Mutations in a nanobody against a glutathione S-transferase domain-containing protein

The target, a glutathione S-transferase domain-containing protein from Gammaproteobacteria: MAEDAFRARAYIKEGCPFSFKYLVFMAEAKLLDEVEIVRVRDGTREYEATKQELGRHLGKPASFPAVEVEPSRYLTDSDRVIEHFARRHDLRPDDMPVLSLYKATIFPQLLKHHKEKTARQA

The starting nanobody, numbered sequentially along its chain: EVQLQESGGGLVQAGGSLRLSCAASGSISSALPAGWYRQAPGKQREVVAVIYRGGSTLYVDSVKGRFTISRDNAKNTVYLQMNSLKPEDTAVYYCNVRKPGKGGKSEWGKGTLVTVSS

A model of the two together, with the target as the first chain:
């Protein structure tokens, strides 16, 4: 039978450095079982429908990750969502070595690559 | 193996108070969420309150300011203090504790009936 206890639902855009930042935090914090992960991929009908739905809940264009943290309450911005779960579970993101390494080294490189790709296509 | 048993339900007049207790037969980790859910006749079970490891809480809007969830880890017990009760609070109240492991599985109590008369 399906579990009907409330679980936060996290919408994760494939290939998104911000969505992955959130996933790194949740994995290192051992909180992945606390949330339902919904993966979305740019260029699909499902992605466009999901963006519209989230935009209605957020009252603004959706960005990812977006998380239903409580029934009908949605948050976006990876750092804000990380802070929400950190406070909820008495964790300090700054003390998490894998997240810290990702943010300090890998994440900036992914953003630089994305910016360079977008500039060439413009 | 953990089994959950709710107590403290009953009949109360509107405006009254009740305190629900959920006793666990085994150790409940304070690192895992615990909560109260309710089901009114003909309706789906809904979240009422959840308490998390850091002590932060979640309440459905209809009970904010009236209900308080708390946990006593030494007694393996989760509580729901319900004040200013309304007829709309009438339901079977269920305790829920998350289990360690994949899939976010939970243990559920058998429920305790709360009836609020006008």
């Amino acid at each position: 039978m399906a579990e009907d206890a409330f679980r936060a639902r996290a919408y994760i855009k494939e290939g998104c450095p911000f969505s992955f930042k959130y996933l790194v935090f949740m994995a290192e914090a051992k909180l992945l079982d606390e949330v339902e992960i919904v993966r979305v991929r740019d260029g699909t009908r499902e992605y466009e429908a999901t963006k519209q739905e989230l935009g209605r809940h957020l009252g603004k264009p959706a960005s990812f990750p977006a998380v239903e943290v409580e029934p009908s309450r949605y948050l976006t911005d990876s750092d804000r969502v990380i802070e929400h779960f950190a406070r909820r579970h008495d964790l300090r993101p700054d003390d998490m070595p894998v997240l810290s390494l990702y943010k300090a080294t890998i994440f900036p490189q992914l953003l630089k690559h994305h910016k360079e790709k977008t500039a060439r296509q413009a | 193996e953990v089994q959950l048993q709710e107590s403290g339900g009953g009949l109360v007049q509107a405006g009254g108070s009740l305190r629900l207790s959920c006793a666990a037969s085994g150790s409940i980790s304070s690192a895992l969420p615990a909560g109260w859910y309710r089901q009114a006749p003909g309706k789906q079970r809904e979240v009422v309150a959840v308490i998390y490891r850091g002590g932060s809480t979640l309440y459905v809007d209809s009970v904010k300011g009236r209900f308080t969830i708390s946990r006593d880890n030494a007694k393996n017990t989760v509580y729901l203090q319900m004040n200013s009760l309304k007829p709309e609070d009438t339901a079977v109240y269920y305790c829920n504790v998350r289990k360690p492991g994949k899939g976010g599985k939970s243990e559920w109590g058998k429920g305790t009936l709360v009836t609020v008369s006008s």

All structures and changes in binding described here are computed predictions, not laboratory measurements.

1. What happens to binding strength with tyrosine in place of Arg53 and valine in place of Gly54, both in the binder's CDR2? Predicted strength decreases. The pair removes a positive charge and restricts a flexible backbone, but neither this variant nor the starting design docks convincingly, so no contact explains the loss. The starting design remains the current lead.

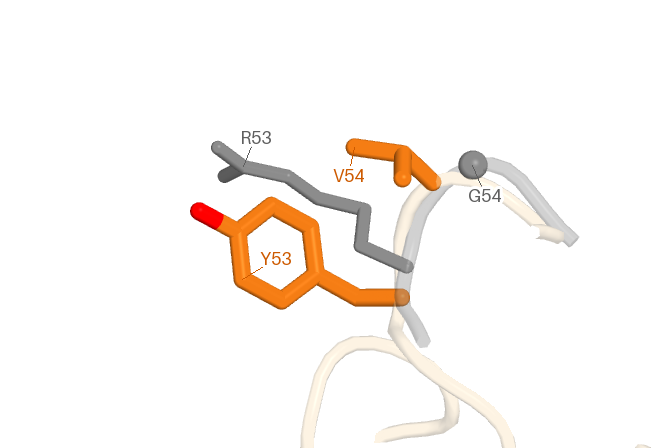
Tyrosine in place of Arg53 and valine in place of Gly54, with the old binder overlaid on the new pose, old side chains gray, new ones orange, and no target residue (blue in the close-ups) near enough to draw. Here and below, any dashes link polar atoms that lie close in one sampled model; the discussion ignores those that don't recur across predictions.

2. Does tyrosine in place of Arg53 improve affinity on its own? No, predicted affinity drops. The binder's placement is still uncertain, but we learn that this mutation is unfavourable even without the valine.

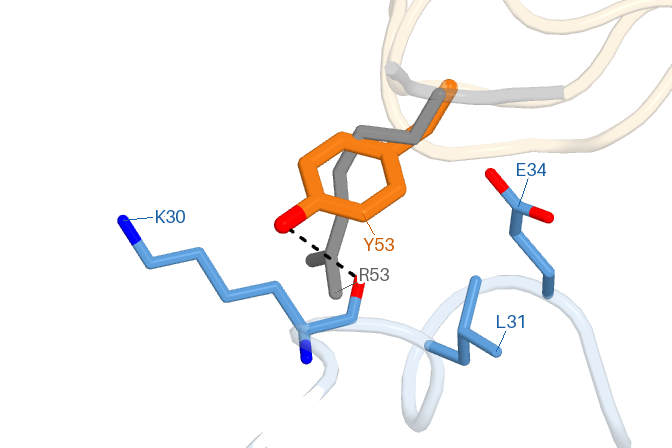
Tyrosine in place of Arg53, with the old binder overlaid on the new pose, near target Lys30, Leu31 and Glu34.

3. What do glycine in place of Arg53 and threonine in place of CDR3's Gly101 do for binding? They impair it, according to the prediction. One loop gains freedom while the other loses some, and without a reliable complex we cannot say which matters.

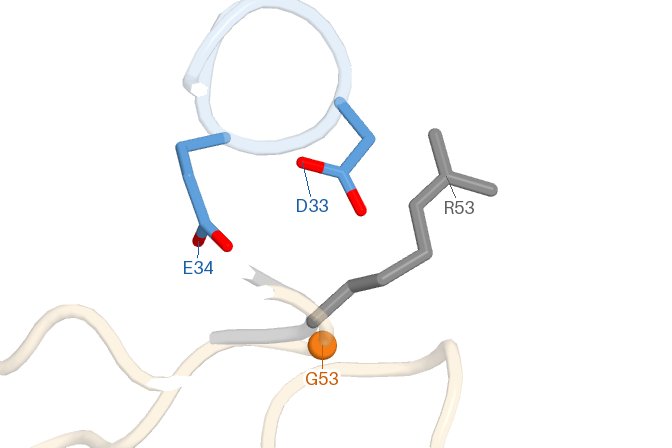
Glycine in place of Arg53, with the old binder overlaid on the new pose, near target Asp33 and Glu34.

4. How would you characterise aspartate in place of CDR2's Tyr52, together with arginine in place of CDR3's Gly104? Unfavourable: modelled binding suffers. Two charges arrive and an aromatic ring leaves, but no trustworthy interface emerges to explain the result.

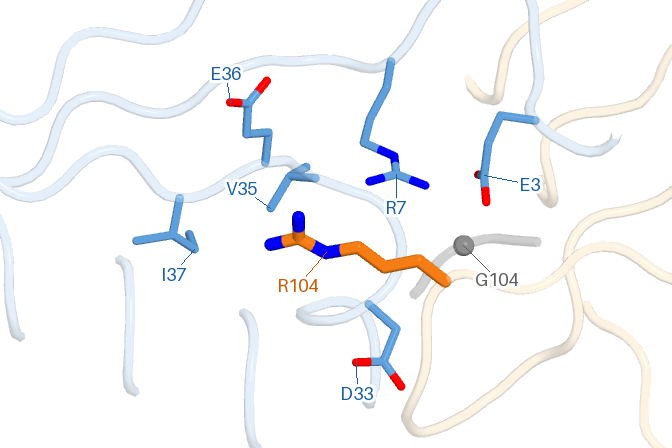
Arginine in place of Gly104, with target Glu3, Arg7, Asp33, Val35, Glu36 and Ile37.

5. Where does a variant with arginine in place of Tyr52 rank against the current lead? Below it in predicted binding. Both charges have now been tried at this position, the negative one alongside another mutation, and neither variant finds a definite place on the target.

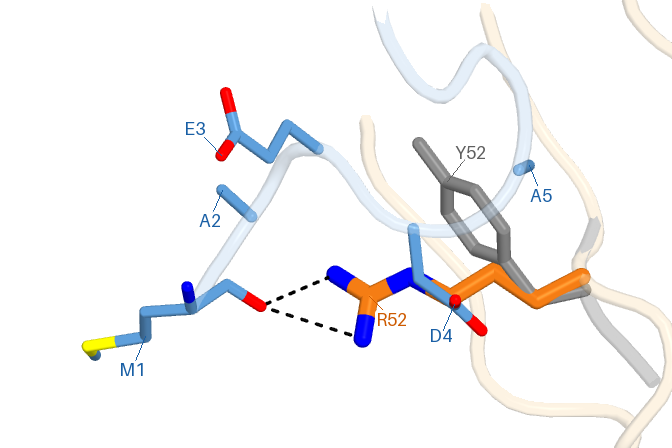
Arginine in place of Tyr52, with the old binder overlaid on the new pose, near target residues Met1 through Ala5.

6. What impact does leucine in place of Lys105, in CDR3, have on binding strength? Predicted strength is about the same. Trading a charge for a hydrophobic group leaves the docking unresolved, and the mutation is not kept.

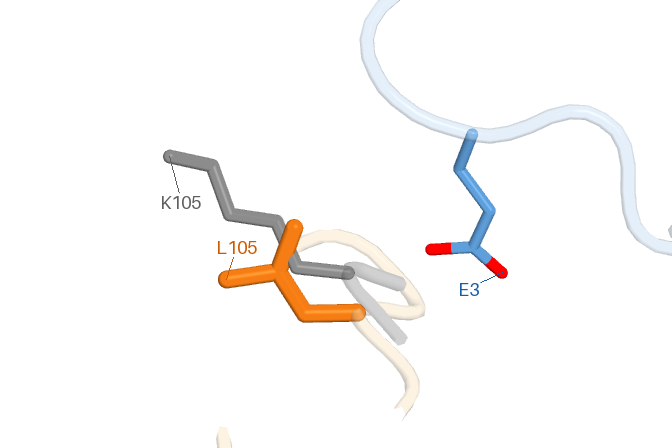
Leucine in place of Lys105, with target Glu3.

7. Can threonine in place of Arg98 and glycine in place of Ser106, both in CDR3, raise affinity? No, computed affinity falls. Both side chains shrink and a positive charge disappears, though the modelled complex is too uncertain to reveal a cause.

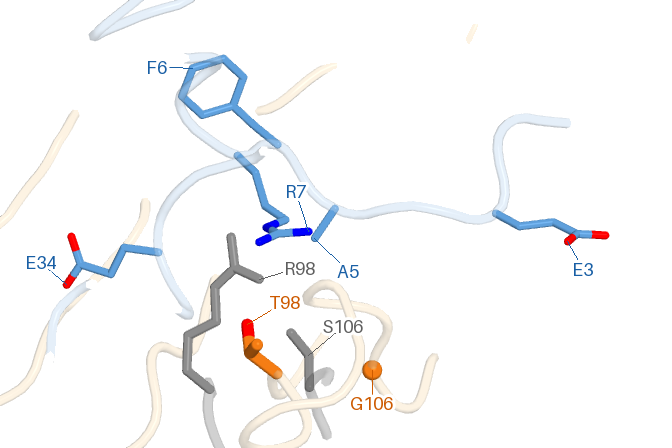
Threonine in place of Arg98 and glycine in place of Ser106, with target Glu3, Ala5, Phe6, Arg7 and Glu34.

8. What about valine in place of CDR1's Pro33, with phenylalanine in place of Tyr52? Together they impair predicted binding. The variant gives up proline's backbone constraint and tyrosine's hydroxyl, and again there are no dependable contacts to interpret.

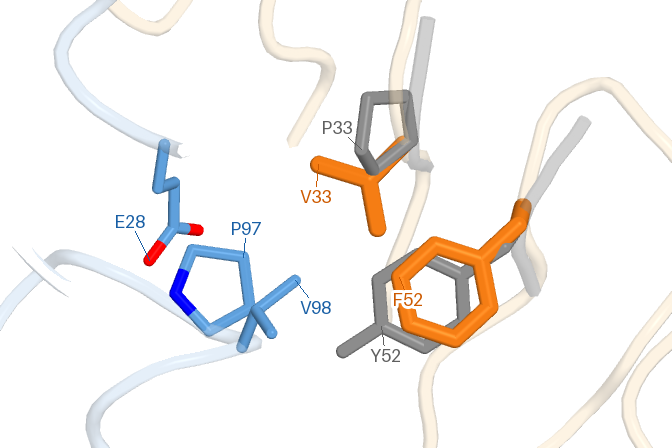
Valine in place of Pro33 and phenylalanine in place of Tyr52, with the old binder overlaid on the new pose, near target Glu28, Pro97 and Val98.

9. What is the effect of serine in place of Gly54? Unfavourable: binding is expected to suffer. Glycine permits backbone angles that are difficult for other residues, which might matter in CDR2, but with no settled pose this is only a guess.

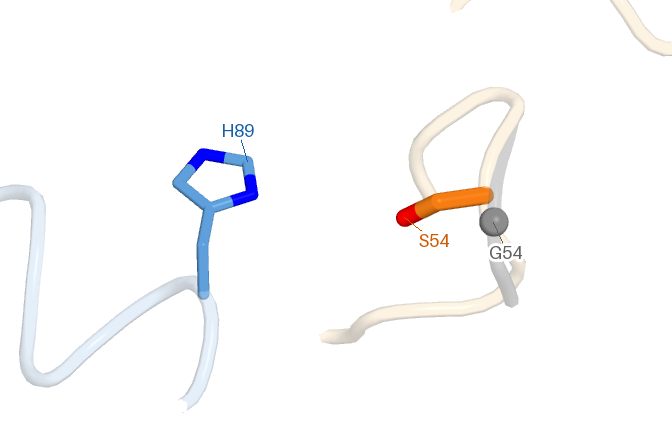
Serine in place of Gly54, with the old binder overlaid on the new pose, near target His89.

10. How should we rank a variant with arginine in place of CDR1's Leu32 and tryptophan in place of Tyr52? Far above the starting design in predicted binding, so it becomes the current lead. Where there was no credible interface, there is now a defined one. The binder's Arg32 forms a salt bridge with target Glu34, hydrogen-bonds to the backbone of Lys30, and rests against Leu31, Glu34 and His89. Its Trp52 lies against target Phe6 and Arg88. Arginine offers reach, charge and hydrogen-bond donors that leucine lacks, while tryptophan offers a broad face to aromatic and arginine side chains. Both plausibly help, but they arrive together and we cannot divide the credit.

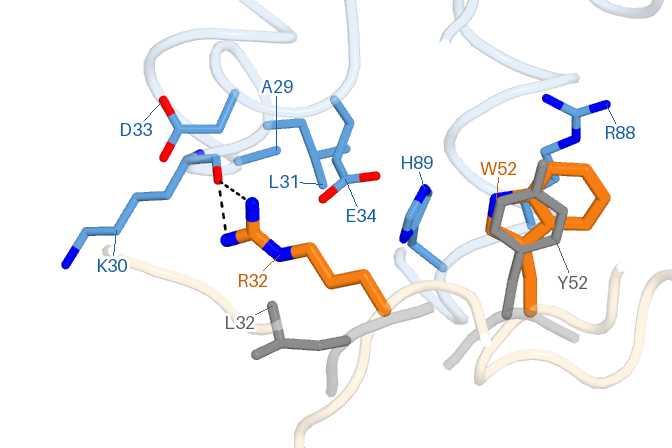
Arginine in place of Leu32 and tryptophan in place of Tyr52, with target Ala29, Lys30, Leu31, Asp33, Glu34, Arg88 and His89.

11. How does binding strength respond to alanine in place of Ser56, in CDR2? It decreases in the prediction. Serine and alanine both sit against target Arg88, so the contacts do not explain the difference. The hydroxyl may support the loop's shape or suit these polar surroundings, and Ser56 stays.

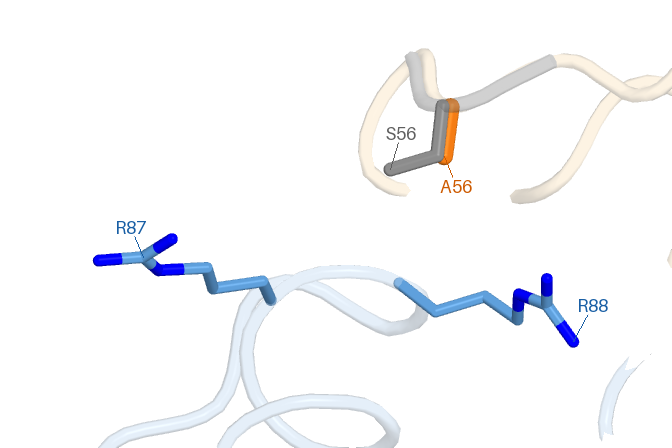
Alanine in place of Ser56, with target Arg87 and Arg88.

12. Would leucine in place of Ser106 improve affinity? No, predicted affinity drops sharply. The binder's serine only grazes target Ala5, yet with leucine the whole complex becomes uncertain. That faint contact hardly accounts for such a loss, which suggests that a residue can matter without touching much of the target.

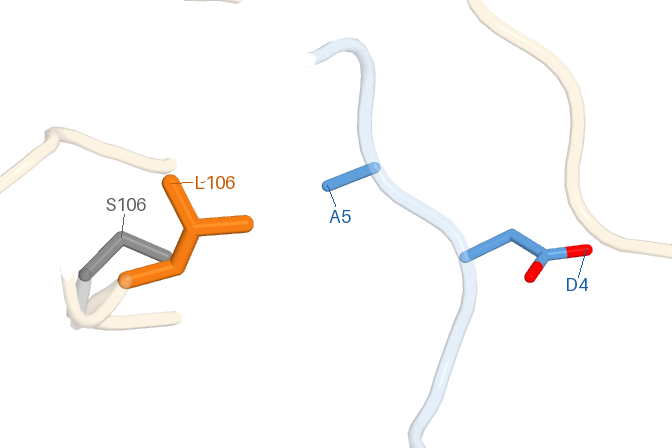
Leucine in place of Ser106, with target Asp4 and Ala5.

13. What do isoleucine in place of Trp52 and threonine in place of Ser106 do to binding? They have little predicted effect, although the binder adopts a different pose. Position 52 leaves target Phe6 and Arg88 and just brushes Val98, while position 106 moves from target Ala5 to lie against Asp95. A similar result in another pose does not show that these residues can substitute in the original interface. The current lead is unchanged.

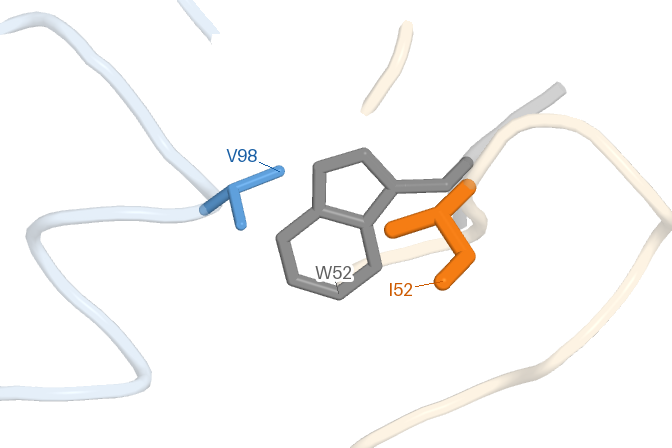
Isoleucine in place of Trp52, with the old binder overlaid on the new pose, near target Val98.

14. How would you describe the effect of tyrosine in place of Trp52 with aspartate in place of Ser106? Unfavourable: computed binding suffers. Tyrosine keeps the contact with target Arg88 but exchanges Phe6 for His89, and Asp106 trades serine's light touch on Ala5 for a salt bridge with target Arg7. The binder's Val47 and Leu58 now meet Phe6, and its Lys102 makes a backbone hydrogen bond to target Asp33. However, binder Arg32 loses its hydrogen bond to Lys30 and its packing against Leu31 and Glu34. The gains apparently fail to make up for that disturbance, and we cannot assign it to either mutation alone.

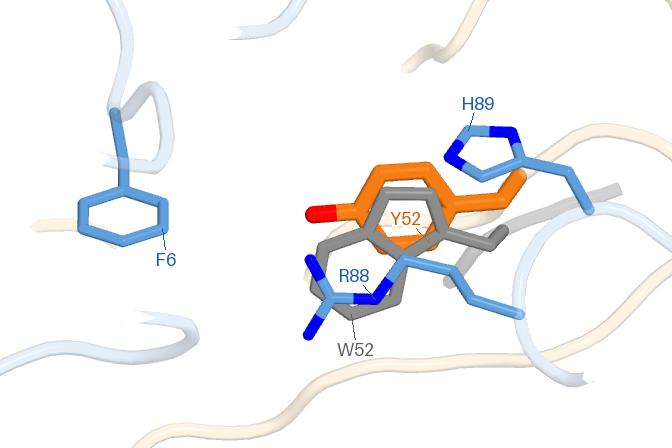
Tyrosine in place of Trp52, with target Phe6, Arg88 and His89.

15. Where would you rank a variant with serine in place of Pro33? Above the current lead in predicted binding, and it takes over that role, keeping Arg32 and Trp52. Proline skims target Glu34, whereas serine has no lasting contact with the target, and the binder's Arg98 also stops leaning on target Arg7. These changes do not explain the gain. One possibility is that a freer CDR1 backbone lets neighbouring Arg32 settle better: in this variant its salt bridges reach target Asp33 as well as Glu34.

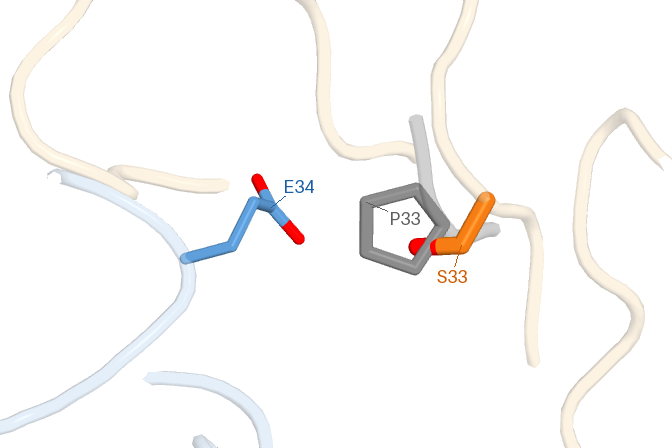
Serine in place of Pro33, with target Glu34.

16. What becomes of binding strength with glutamine in place of Trp52? It falls steeply in the prediction. Tryptophan lies against target Arg88 in the current lead, and with glutamine the binder no longer has a reliable placement. Because this is a single mutation, it shows that the pose depends on position 52. A flexible amide probably cannot replace the ring's broad surface against arginine, so Trp52 stays.

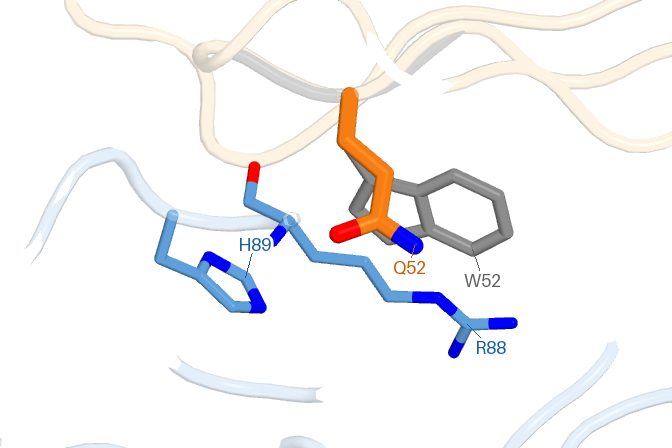
Glutamine in place of Trp52, with the variant overlaid on the earlier design's pose, near target Arg88 and His89.

17. Is affinity improved by tyrosine in place of both Gly104 and Ser106? No, modelled affinity drops. The old residues only graze target Asp33 and Ala5, respectively. Tyr104 now rests on target Arg7, Tyr106 covers Ala5 and hydrogen-bonds to the backbone of Phe6, and the binder's Arg45 gains contact with Asp4. In exchange, binder Arg98 loses its own hydrogen bond to that Phe6 backbone, and framework Trp108 loses both its hydrogen bond to the Glu3 backbone and its packing on Asp4. The rings seem to displace a better grip on the target's N-terminal loop, and neither is kept.

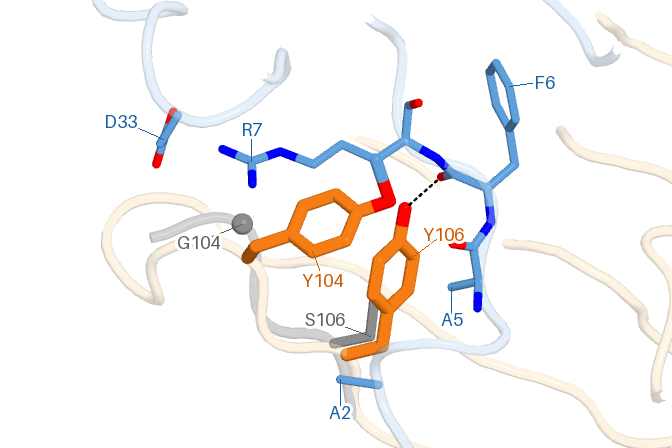
Tyrosine in place of both Gly104 and Ser106, with target Ala2, Ala5, Phe6, Arg7 and Asp33.

18. What do histidine in place of Arg32 and threonine in place of CDR2's Leu58 do for binding? They impair it severely, the prediction says. Histidine still touches target Glu34 and His89, but the salt bridges with Asp33 and Glu34, the hydrogen bond to Lys30 and the contact with Leu31 all disappear. Threonine keeps leucine's contact with target Glu70 and adds a hydrogen bond to it, while binder Ser56 comes away from Arg88. Histidine is shorter than arginine and usually uncharged, making it the likelier cause, although the mutations are not tested separately. Neither is carried forward.

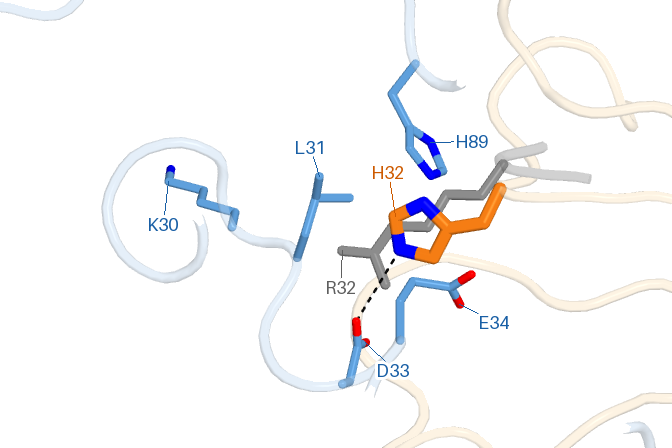
Histidine in place of Arg32, with target Lys30, Leu31, Asp33, Glu34 and His89.

The best design overall is variant 15, with arginine in place of Leu32, serine in place of Pro33 and tryptophan in place of Tyr52. It is predicted to bind far better than the starting nanobody, through a confidently modelled interface.

Its sequence is: EVQLQESGGGLVQAGGSLRLSCAASGSISSARSAGWYRQAPGKQREVVAVIWRGGSTLYVDSVKGRFTISRDNAKNTVYLQMNSLKPEDTAVYYCNVRKPGKGGKSEWGKGTLVTVSS

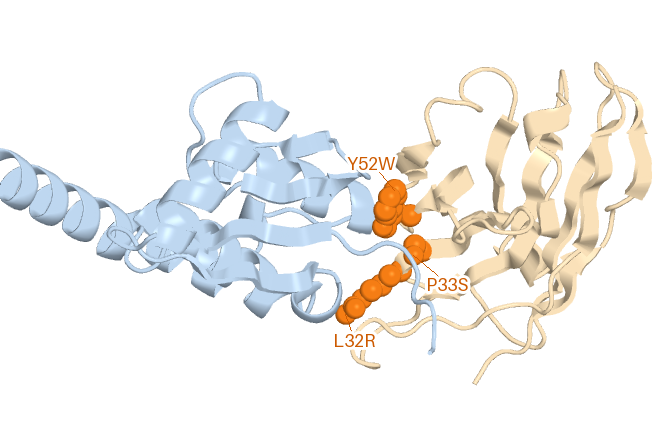
The whole final complex, with the target pale blue, the binder pale orange and the side chains that differ from the start as orange spheres.

What, then, does this target want from a binder? At the target's acidic Asp33 and Glu34, the predictions favor long, positively charged side chains. Binder Arg32 pairs with both and reaches the Lys30 backbone, while Arg98 adds another salt bridge to Glu34. Next to Arg32, serine is preferred to proline, perhaps for its backbone freedom.

At the target's helical Arg88, they favor a large aromatic ring at binder position 52, with Ser56 alongside and the backbones of Arg53 and Gly54 supplying hydrogen bonds. Nearby, binder Leu58 and Val47 provide hydrophobic surfaces against target Glu70 and Pro71.

Along the target's N-terminal loop, they favor keeping the existing aromatic and basic residues. Binder Tyr37 and Arg98 hydrogen-bond to the Phe6 backbone, Trp108 does so to the Glu3 backbone, and Arg45 pairs with Glu3's charge. The two rings also cover target Ala5.

The predictions argue against glutamine at binder position 52, alanine at 56, leucine at 106 and paired tyrosines at 104 and 106. They also suggest caution with a shorter, uncharged residue at 32, and with any new contact that comes at the expense of those made by Arg32, Arg98 or Trp108.